Nanobody mutations against a T9SS type A sorting domain-containing protein

The target is a T9SS type A sorting domain-containing protein from Bacteroidota.

Target sequence: MHPYVKKLNATAVDGKLFITWTTHAGFSCQDIHIELSTDSINFTRKGTYFGLCGDTAEKDYSYLIEDPFLNTTNYIRLELGNFGYSYVISEDVIYVENDVIIVPHPVTNESNMIFSNPLREEISASFYNRNGKLIYQISTKEDRISLAEIPKKHGIIVYYLVGEGNLIFRGRLFLE

Starting nanobody, numbered sequentially along the chain: EVQLVESGGGLVQAGGSLRLSCVASGITFNLYAMAWYRQPPGNERDWVATIVGRRTFYPDSVKGRFTVSRDNAKNTLYLQMNSLEPEDTATYYCWDWRRNIWGQGTLVTVSS

Predicted starting complex, target first:
């Protein structure tokens, strides 16, 4: 538990990060810096909340980071001046406007299909062989789907992503 | 040039409701990242609500009572305030995050 930061949260929204935090009562006035990292070791300052002062009660604060690191895990901390750093949290920021990406490529058992799902809707993914036979189907509320369960013998796979009854995207996978 | 003008403030009894409006003027205005703040008498501005794209966010003090929304056809941001308490008395401001533009504010007074 950090002595001055009760809560720290981050939410990805359309390739941005919305940060909220709560300070304990009695926190001294100072600037607070929001720092991001892709490796939890090397942090870059991405925002500053000027003149944050404690209060007689806990207070909630917010900040919008316009330019987080895209399509990767962002590690977030607050730099609190004379009080050091907050604890670190993480949030994946996925933003691939009108597209689906495969990482790593070529497809391996470690590959994921990555797409934007900022509202965490139920996404149904269906995979068909070149003859139109359904060979794999999975649902998720996340922004990625593991490709480990798709047999590589099929060569060319056509896929469809459907959210709440609406086609979101379709494309092809080329397996070895 | 872009201006934000708040309206809808006034005197209301505790437990009552008000709907604030913030109209953007100037060129066609994308209200993508907008917020409401309030400044109680003699205090600093406090965060009240934020809308980013289709997502909304609130501090615990107003969650469940206040709702921020947007009507892009009218270039207008709204704050629906229900179950008002005397502690909600403040001047309410809308704010455009990207342009760093504040409105002039609208006073809300909640009597006990």
């Amino acid at each position: 538990m950090h002595p001055y930061v009760k809560k720290l949260n981050a939410t990805a929204v359309d390739g941005k990060l919305f940060i909220t935090w709560t300070t304990h009562a009695g926190f001294s006035c100072q600037d607070i810096h929001i720092e991001l990292s892709t490796d939890s070791i090397n942090f870059t300052r991405k925002g500053t909340y000027f003149g944050l002062c404690g209060d007689t009660a806990e207070k909630d604060y917010s900040y919008l980071i316009e330019d987080p690191f895209l399509n990767t895990t962002n590690y977030i901390r607050l730099e609190l001046g004379n009080f050091g750093y907050s604890y670190v949290i993480s949030e994946d920021v996925i933003y691939v406007e009108n597209d689906v990406i495969i990482v790593p490529h070529p497809v391996t058992n470690e590959s994921n299909m990555i797409f934007s799902n900022p509202l965490r809707e139920e996404i149904s993914a269906s995979f068909y062989n070149r003859n139109g036979k359904l060979i794999y189907q999975i649902s998720t509320k996340e922004d990625r789907i593991s490709l480990a369960e798709i047999p590589k013998k099929h060569g060319i796979i056509v896929y469809y992503l459907v959210g709440e009854g609406n086609l979101i995207f379709r494309g092809r996978l080329f397996l070895e | 040039e872009v201006q934000l003008v708040e309206s809808g403030g006034g005197l209301v009894q505790a437990g009552g409701s008000l709907r604030l409006s913030c109209v953007a003027s100037g060129i066609t205005f994308n209200l993508y990242a907008m917020a409401w703040y309030r400044q109680p008498p003699g205090n600093e501005r406090d965060w009240v609500a934020t809308i980013v794209g289709r997502r909304t966010f609130y501090p615990d003090s107003v969650k469940g009572r206040f709702t921020v929304s947007r009507d892009n056809a009218k270039n207008t941001l709204y704050l629906q305030m229900n179950s008002l308490e005397p502690e909600d008395t403040a001047t309410y401001y809308c704010w455009d995050w990207r342009r760093n533009i504040w409105g002039q504010g609208t006073l809300v007074t909640v009597s006990s």

All structures here are computed, and every binding outcome is a prediction drawn from them, not a measurement.

The first mutant is P59N+W97M. Binder P59, in CDR2, rests on target D60, while W97, in CDR3, lies against target Y63, L64 and E66 and hydrogen-bonds to E66. After P59N+W97M, the predicted affinity is much lower, so the starting design remains the baseline. The pose shifts: N59 stays on target D60, but M97 now meets V13, F18 and L64, and binder Y32 loses its hydrogen bond to target D14. Removing the rigid proline and the broad indole together may unsettle the fit.

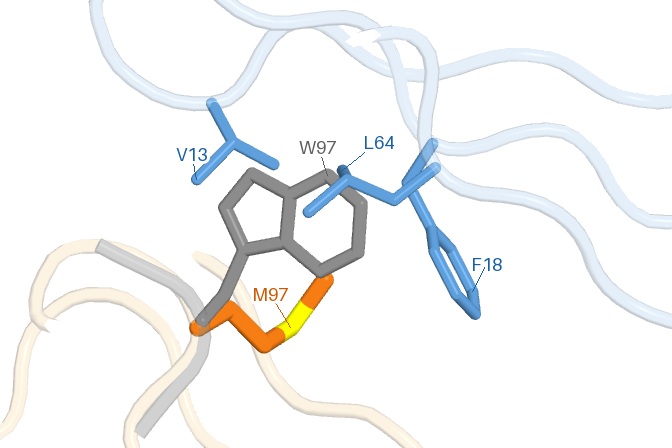
W97M near target V13, F18 and L64, with the old binder laid onto the new pose, the old side chain gray, the new one orange and target residues blue. Only one of the repeated predictions is pictured each time, with dashes for its possible hydrogen bonds; a bond that most other predictions lack is treated as absent in the text.

R54K+W97Q changes the same tryptophan along with CDR2's R54, which has no consistent partner. In the model, the pair makes the binder stickier toward the target, and it becomes the baseline. Q97 keeps target Y63 and L64, trading the E66 hydrogen bond for one to the L64 backbone, while K54 just grazes target L119. In the framework, binder Y37 gains hydrogen bonds to target S62 and binder E44 a backbone bond to target D55, though the salt bridge from binder D46 to target K59 goes. A smaller polar residue at 97 may let the framework settle closer, but neither mutation is tested alone.

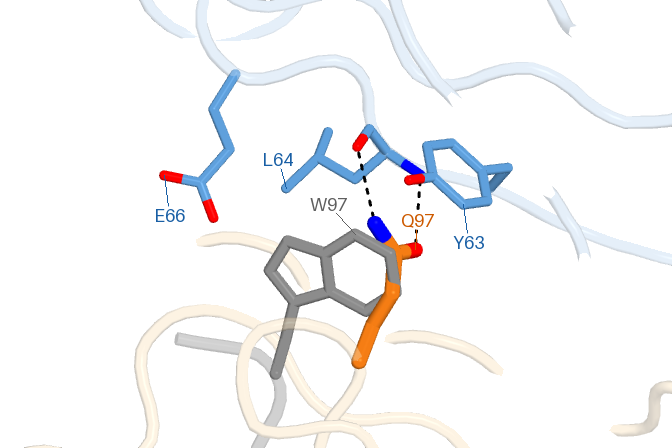
W97Q beside target Y63, L64 and E66.

T50E+R55Y alters CDR2, where T50 touches target F18 and R55 touches target V13. It renders the binder far less potent in the prediction and is dropped. E50 adds a hydrogen bond to target S62 and Y55 one to target R120, but binder V52 leaves target V13 and binder F57 leaves target T11. The new bonds may not repay the disturbed packing and the cost of a carboxylate beside target F18.

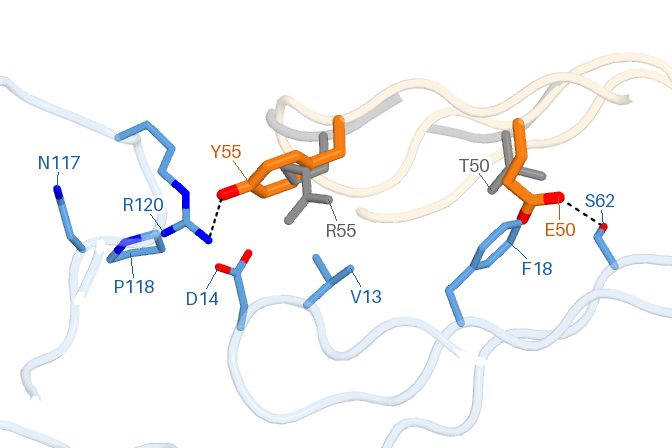
T50E and R55Y with target V13, F18, S62 and R120.

G53Y+R98K replaces a CDR2 glycine with no regular contact and the CDR3 arginine that forms a salt bridge with target E66. If both are introduced, binding is expected to weaken, so the baseline holds. Y53 reaches target L119, but K98 only brushes E66, and the links from binder Y37 to target S62 and binder D60 to target K7 suffer. Lysine may lack the reach and geometry this salt bridge needs.

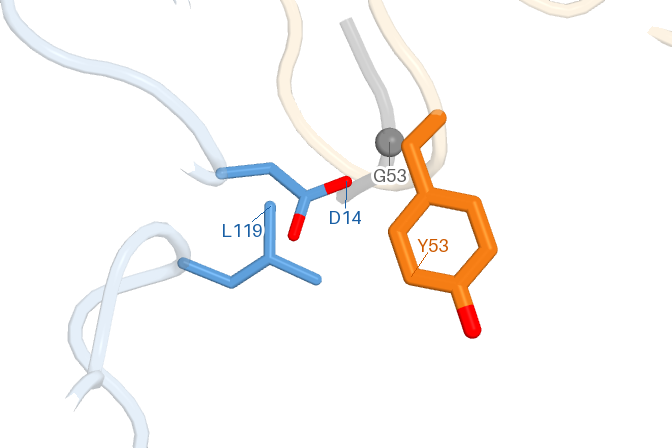
G53Y near target D14 and L119.

Next is F57L+P59R. Binder F57, in CDR2, covers target T11, V13 and F18, and P59 sits on target D60. Adding the pair should make binding far weaker in the model, and it is discarded. No reliable pose emerges, so contacts cannot explain the loss, although leucine offers less surface than the ring it replaces.

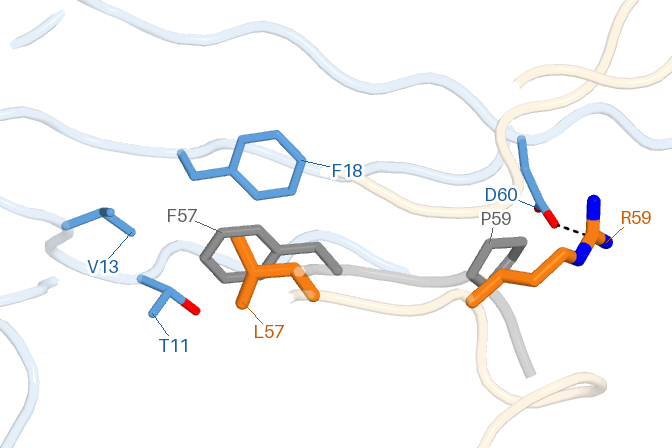
F57L and P59R with target T11, V13, F18 and D60.

In Y32R+R55K, the old CDR1 tyrosine hydrogen-bonds to target D14 and leans on target K16, while R55 touches target V13. With these mutations, the binder is predicted to bind less readily, leaving the baseline unchanged. K55 keeps V13, but R32 finds no lasting partner, and binder Y37 loses a hydrogen bond to target S62. A positive charge may be poorly placed so near target K16.

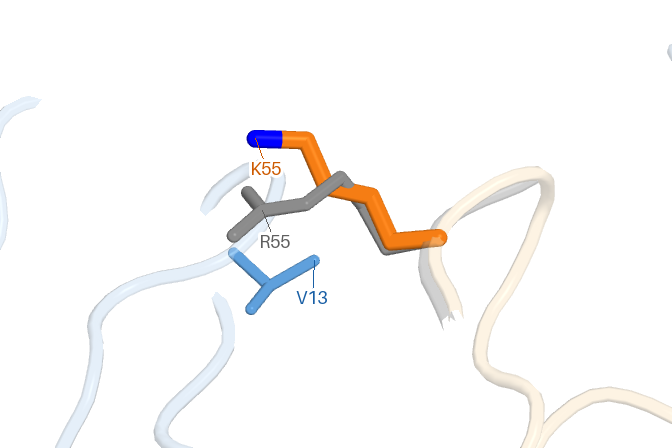
R55K beside target V13, with the old binder laid onto the new pose.

A33L+P59I enlarges CDR1's A33, which lightly contacts target L64, and replaces the proline on target D60. After this change, computed affinity is much lower, and the baseline stays. L33 packs against L64 and I59 keeps target D60, yet binder D60 loses its salt bridge to target K7 and binder Y37 a bond to target S62. Proline may matter more for shaping the backbone next to binder D60 than for its own contact.

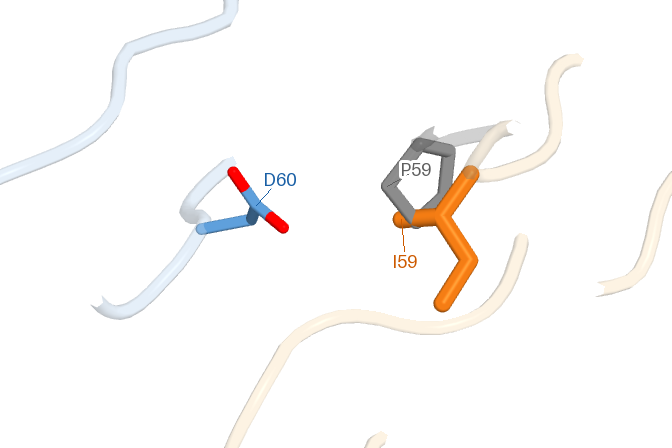
P59I beside target D60.

Y32R+V52I again removes the tyrosine from target D14 and K16, and enlarges CDR2's V52, which sits against target V13 and L64. The modelled binder becomes far less sticky, and neither mutation is kept. R32 is again unengaged, while I52 adds target F18 to the valine's contacts. The loss exceeds that of Y32R+R55K, suggesting that position 52 has little spare room.

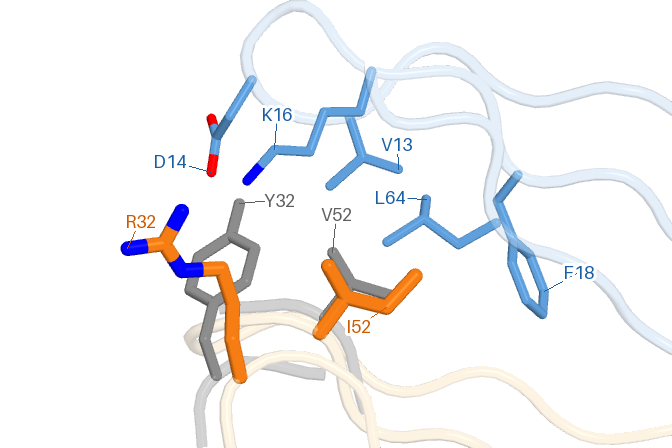
Y32R and V52I with target V13, D14, K16, F18 and L64.

Y32F+P59A removes the hydroxyl from the tyrosine bonded to target D14 and trims the proline on target D60. This renders the binder much less potent by prediction, so the baseline stands. F32 keeps target K16 without the D14 bond, A59 scarcely reaches target D60, and binder Y37 loses a bond to target S62. Keeping a bulky ring without its polar contact may be costly, as may losing proline.

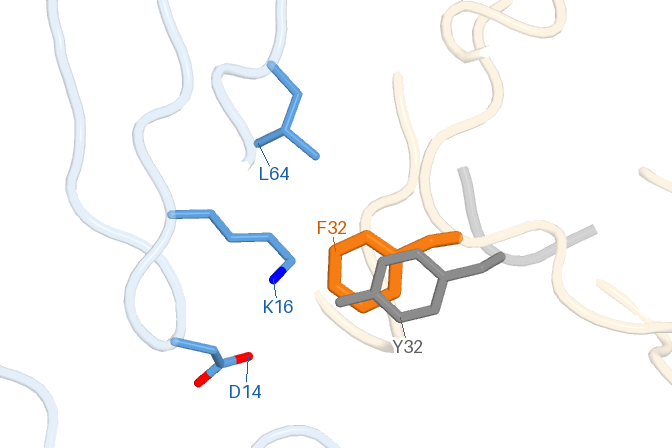
Y32F with target D14, K16 and L64.

Q97R+N100D changes CDR3, where Q97 lies along target Y63 and L64 and bonds to the L64 backbone, and N100 has no stable contact. If these are introduced, predicted binding weakens sharply, and both are set aside. R97 keeps the backbone bond but loses the packing, and binder D100 finds no partner. The framework bonds from binder Y37 and E44 that arrived with R54K+W97Q disappear, supporting the idea that a compact residue at 97 helps seat the framework.

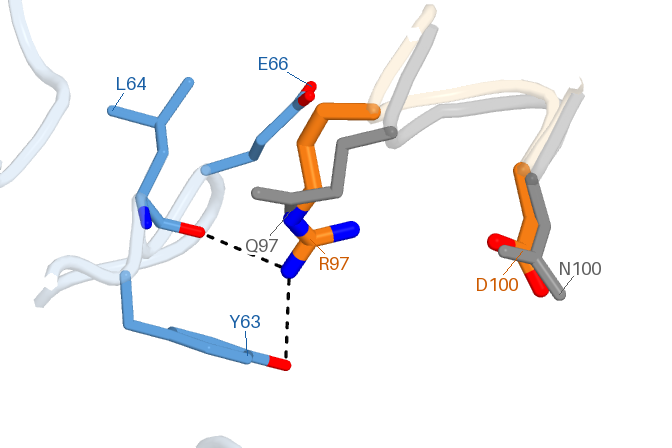
Q97R and N100D near target Y63, L64 and E66, with the old binder laid onto the new pose.

K54F+R55F puts aromatic rings in CDR2, where K54 skims target L119 and R55 meets target V13. Adding them is expected to make binding much weaker, and the baseline is retained. F54 lies against target L119 and R120, and F55 against V13 and R120. These added contacts do not explain the loss, though the loop tip may prefer flexible, charged side chains that remain partly in water.

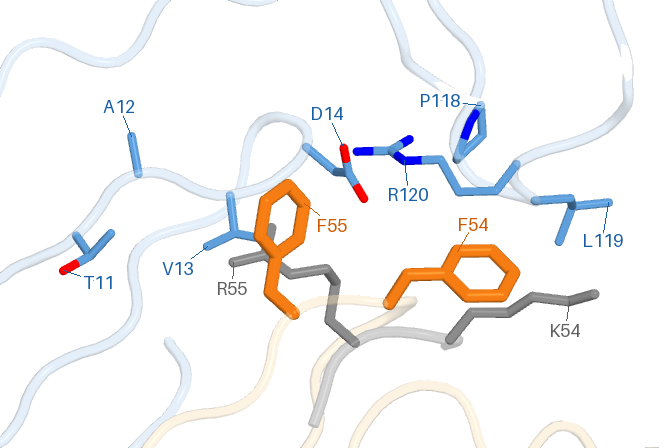
K54F and R55F with target V13, L119 and R120.

Y32M+R55H replaces the tyrosine at target D14 and K16 and the arginine at target V13. The modelled binder now binds far less readily, so this mutant is dropped. M32 holds no contact, H55 keeps V13, and binder Y37 loses a bond to target S62, although binder A33 settles against target L64. Methionine apparently offers nothing to the charged pair that tyrosine served.

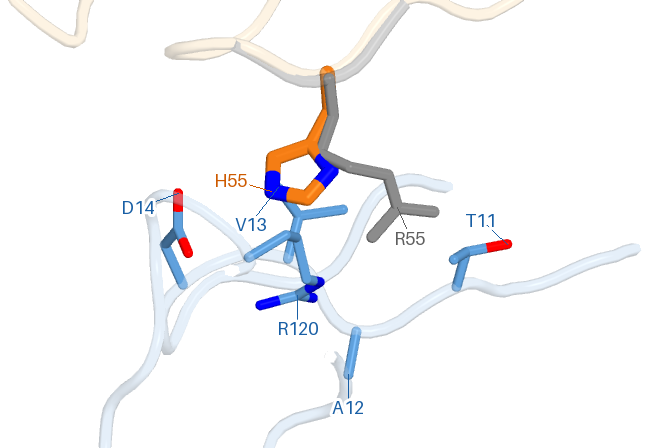
R55H near target T11, V13 and R120.

A33W+F57Y enlarges both the alanine near target L64 and the phenylalanine over target T11, V13 and F18. After these mutations, predicted affinity is far lower, and the baseline is unchanged. The complex cannot be placed with confidence. Crowding by the tryptophan is plausible, but there are no contacts to confirm it.

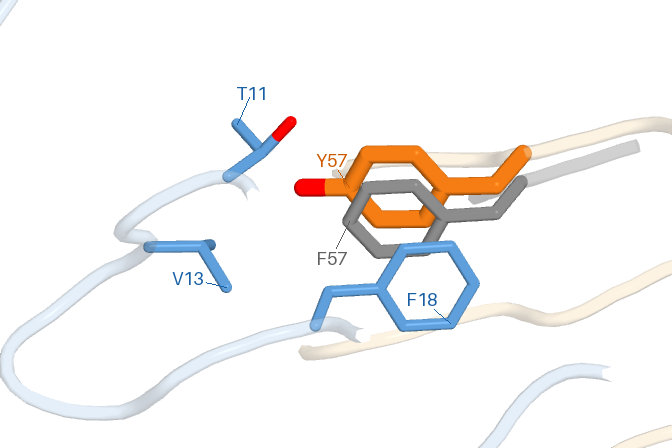
F57Y with target T11, V13 and F18.

R55M+P59A swaps the residues touching target V13 and target D60 for neutral, nonpolar ones. The computed result is a much less sticky binder, which is not carried forward. M55 preserves the V13 contact, while A59 again nearly loses target D60. Every replacement at 55 keeps V13, so that contact alone seems insufficient, although the lost proline could also account for this result.

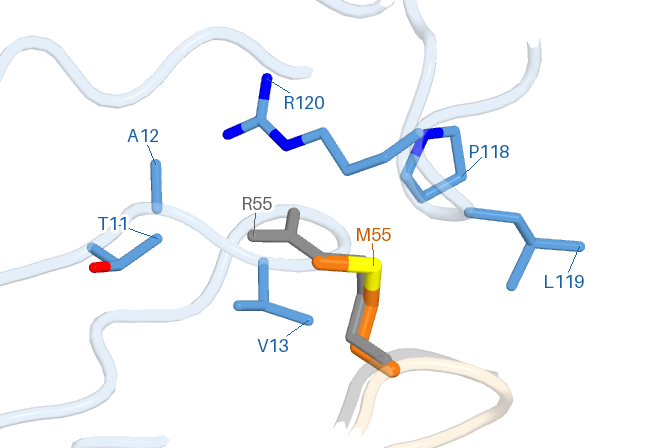
R55M near target V13, L119 and R120.

Y32W+F57Y enlarges the rings facing target D14 and K16 and target T11, V13 and F18, respectively. It renders the binder far less potent in the prediction, and the baseline holds. W32 makes no persistent contact, and Y57 retains only F18. The added hydroxyl may push the ring off a patch that suits plain phenylalanine.

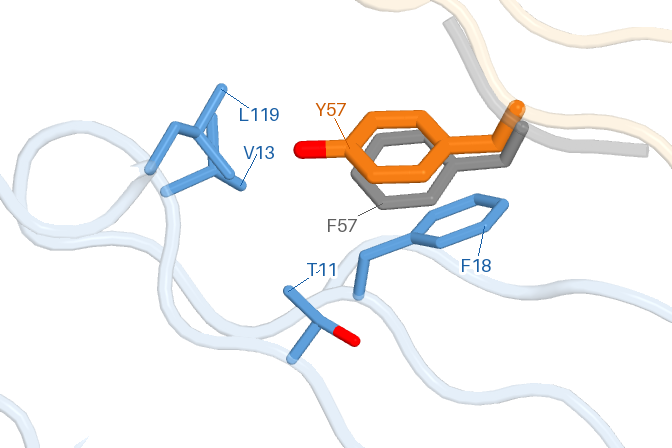
F57Y with target T11, V13, F18 and L119.

Y32F+F57W revisits those two rings, removing the hydroxyl bonded to target D14 and widening the ring over target T11, V13 and F18. If it is introduced, binding is predicted to weaken greatly, so it is discarded. No dependable pose is available to explain this. Smaller, larger and more polar residues at 57 all accompany large losses, hinting at a close shape requirement.

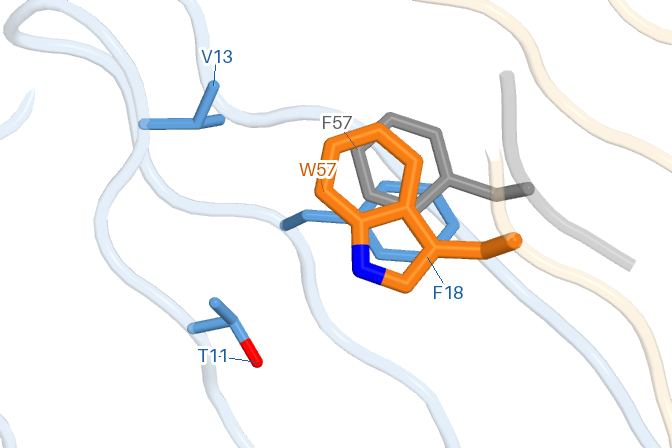
F57W with target T11, V13 and F18.

V52W+R98N changes the valine against target V13 and L64 and the arginine paired with target E66. Adding these mutations should make modelled binding much weaker, and the baseline stays. The pose is again too uncertain to read. Tryptophan may overfill the valine's space, and neutral asparagine cannot form a salt bridge.

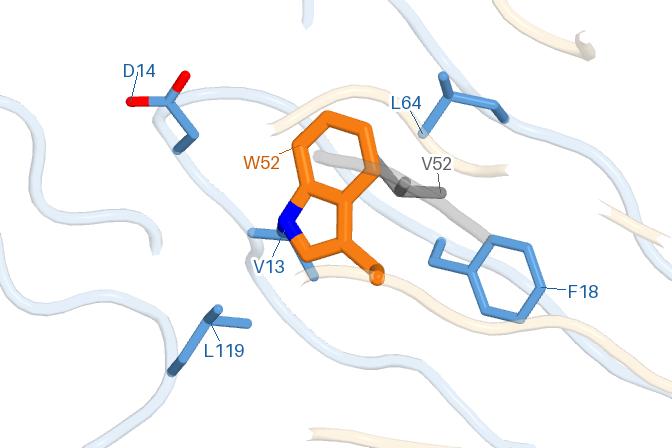
V52W near target V13, F18 and L64.

L31D+Y32G alters CDR1, where L31 has no regular partner and Y32 engages target D14 and K16. With this pair, the binder is predicted to bind more readily, and it becomes the baseline. D31 forms a salt bridge and a backbone hydrogen bond with target K16, G32 only skims target K16, L64 and E66, and binder A33 packs against L64. This comes despite losing the D14 bond and having D31 near target E66 and binder R98 near target K16, both repulsive pairings. Glycine may give the loop room to bring the aspartate to K16, though the two effects are not separated.

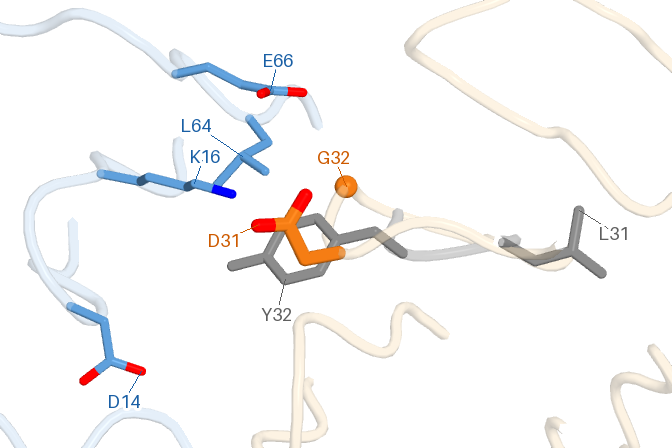
L31D and Y32G with target D14, K16, L64 and E66.

The best design overall carries L31D+Y32G+R54K+W97Q. It is predicted to bind far better than the starting design, with a confidently modelled interface.

Final sequence: EVQLVESGGGLVQAGGSLRLSCVASGITFNDGAMAWYRQPPGNERDWVATIVGKRTFYPDSVKGRFTVSRDNAKNTLYLQMNSLEPEDTATYYCWDQRRNIWGQGTLVTVSS

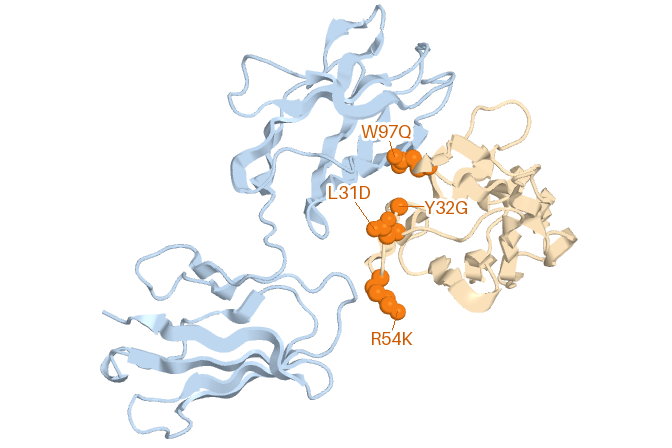
The whole final complex, with the target pale blue, the binder pale orange and side chains that differ from the start as orange spheres.

The predictions favor a binder that covers the target's strands with closely sized hydrophobic residues: V52 against target V13 and L64, F57 over target T11, V13 and F18, T50 beside target F18, and a small A33 at target L64. The framework also carries the interface, with binder W47 spanning target F18, T20 and S62, binder Y37 hydrogen-bonding to target S62, and binder D60 pairing with target K7. Proline at binder 59 is worth keeping, since every mutant lacking it is predicted to bind much more weakly.

Around that core, the predictions favor an acidic residue at binder 31 for target K16, together with glycine at 32, a compact amide at 97 for the target L64 backbone, and arginine at 98 for target E66. Binder 54 and 55 do best as lysine and arginine. They disfavor extra bulk at binder 33 and 52, aromatics at 53 through 55, replacing F57, and swapping Y32 for another large side chain, especially where the change disturbs the framework's bonds. Because all mutations are tested in pairs, these preferences for single positions remain inferences.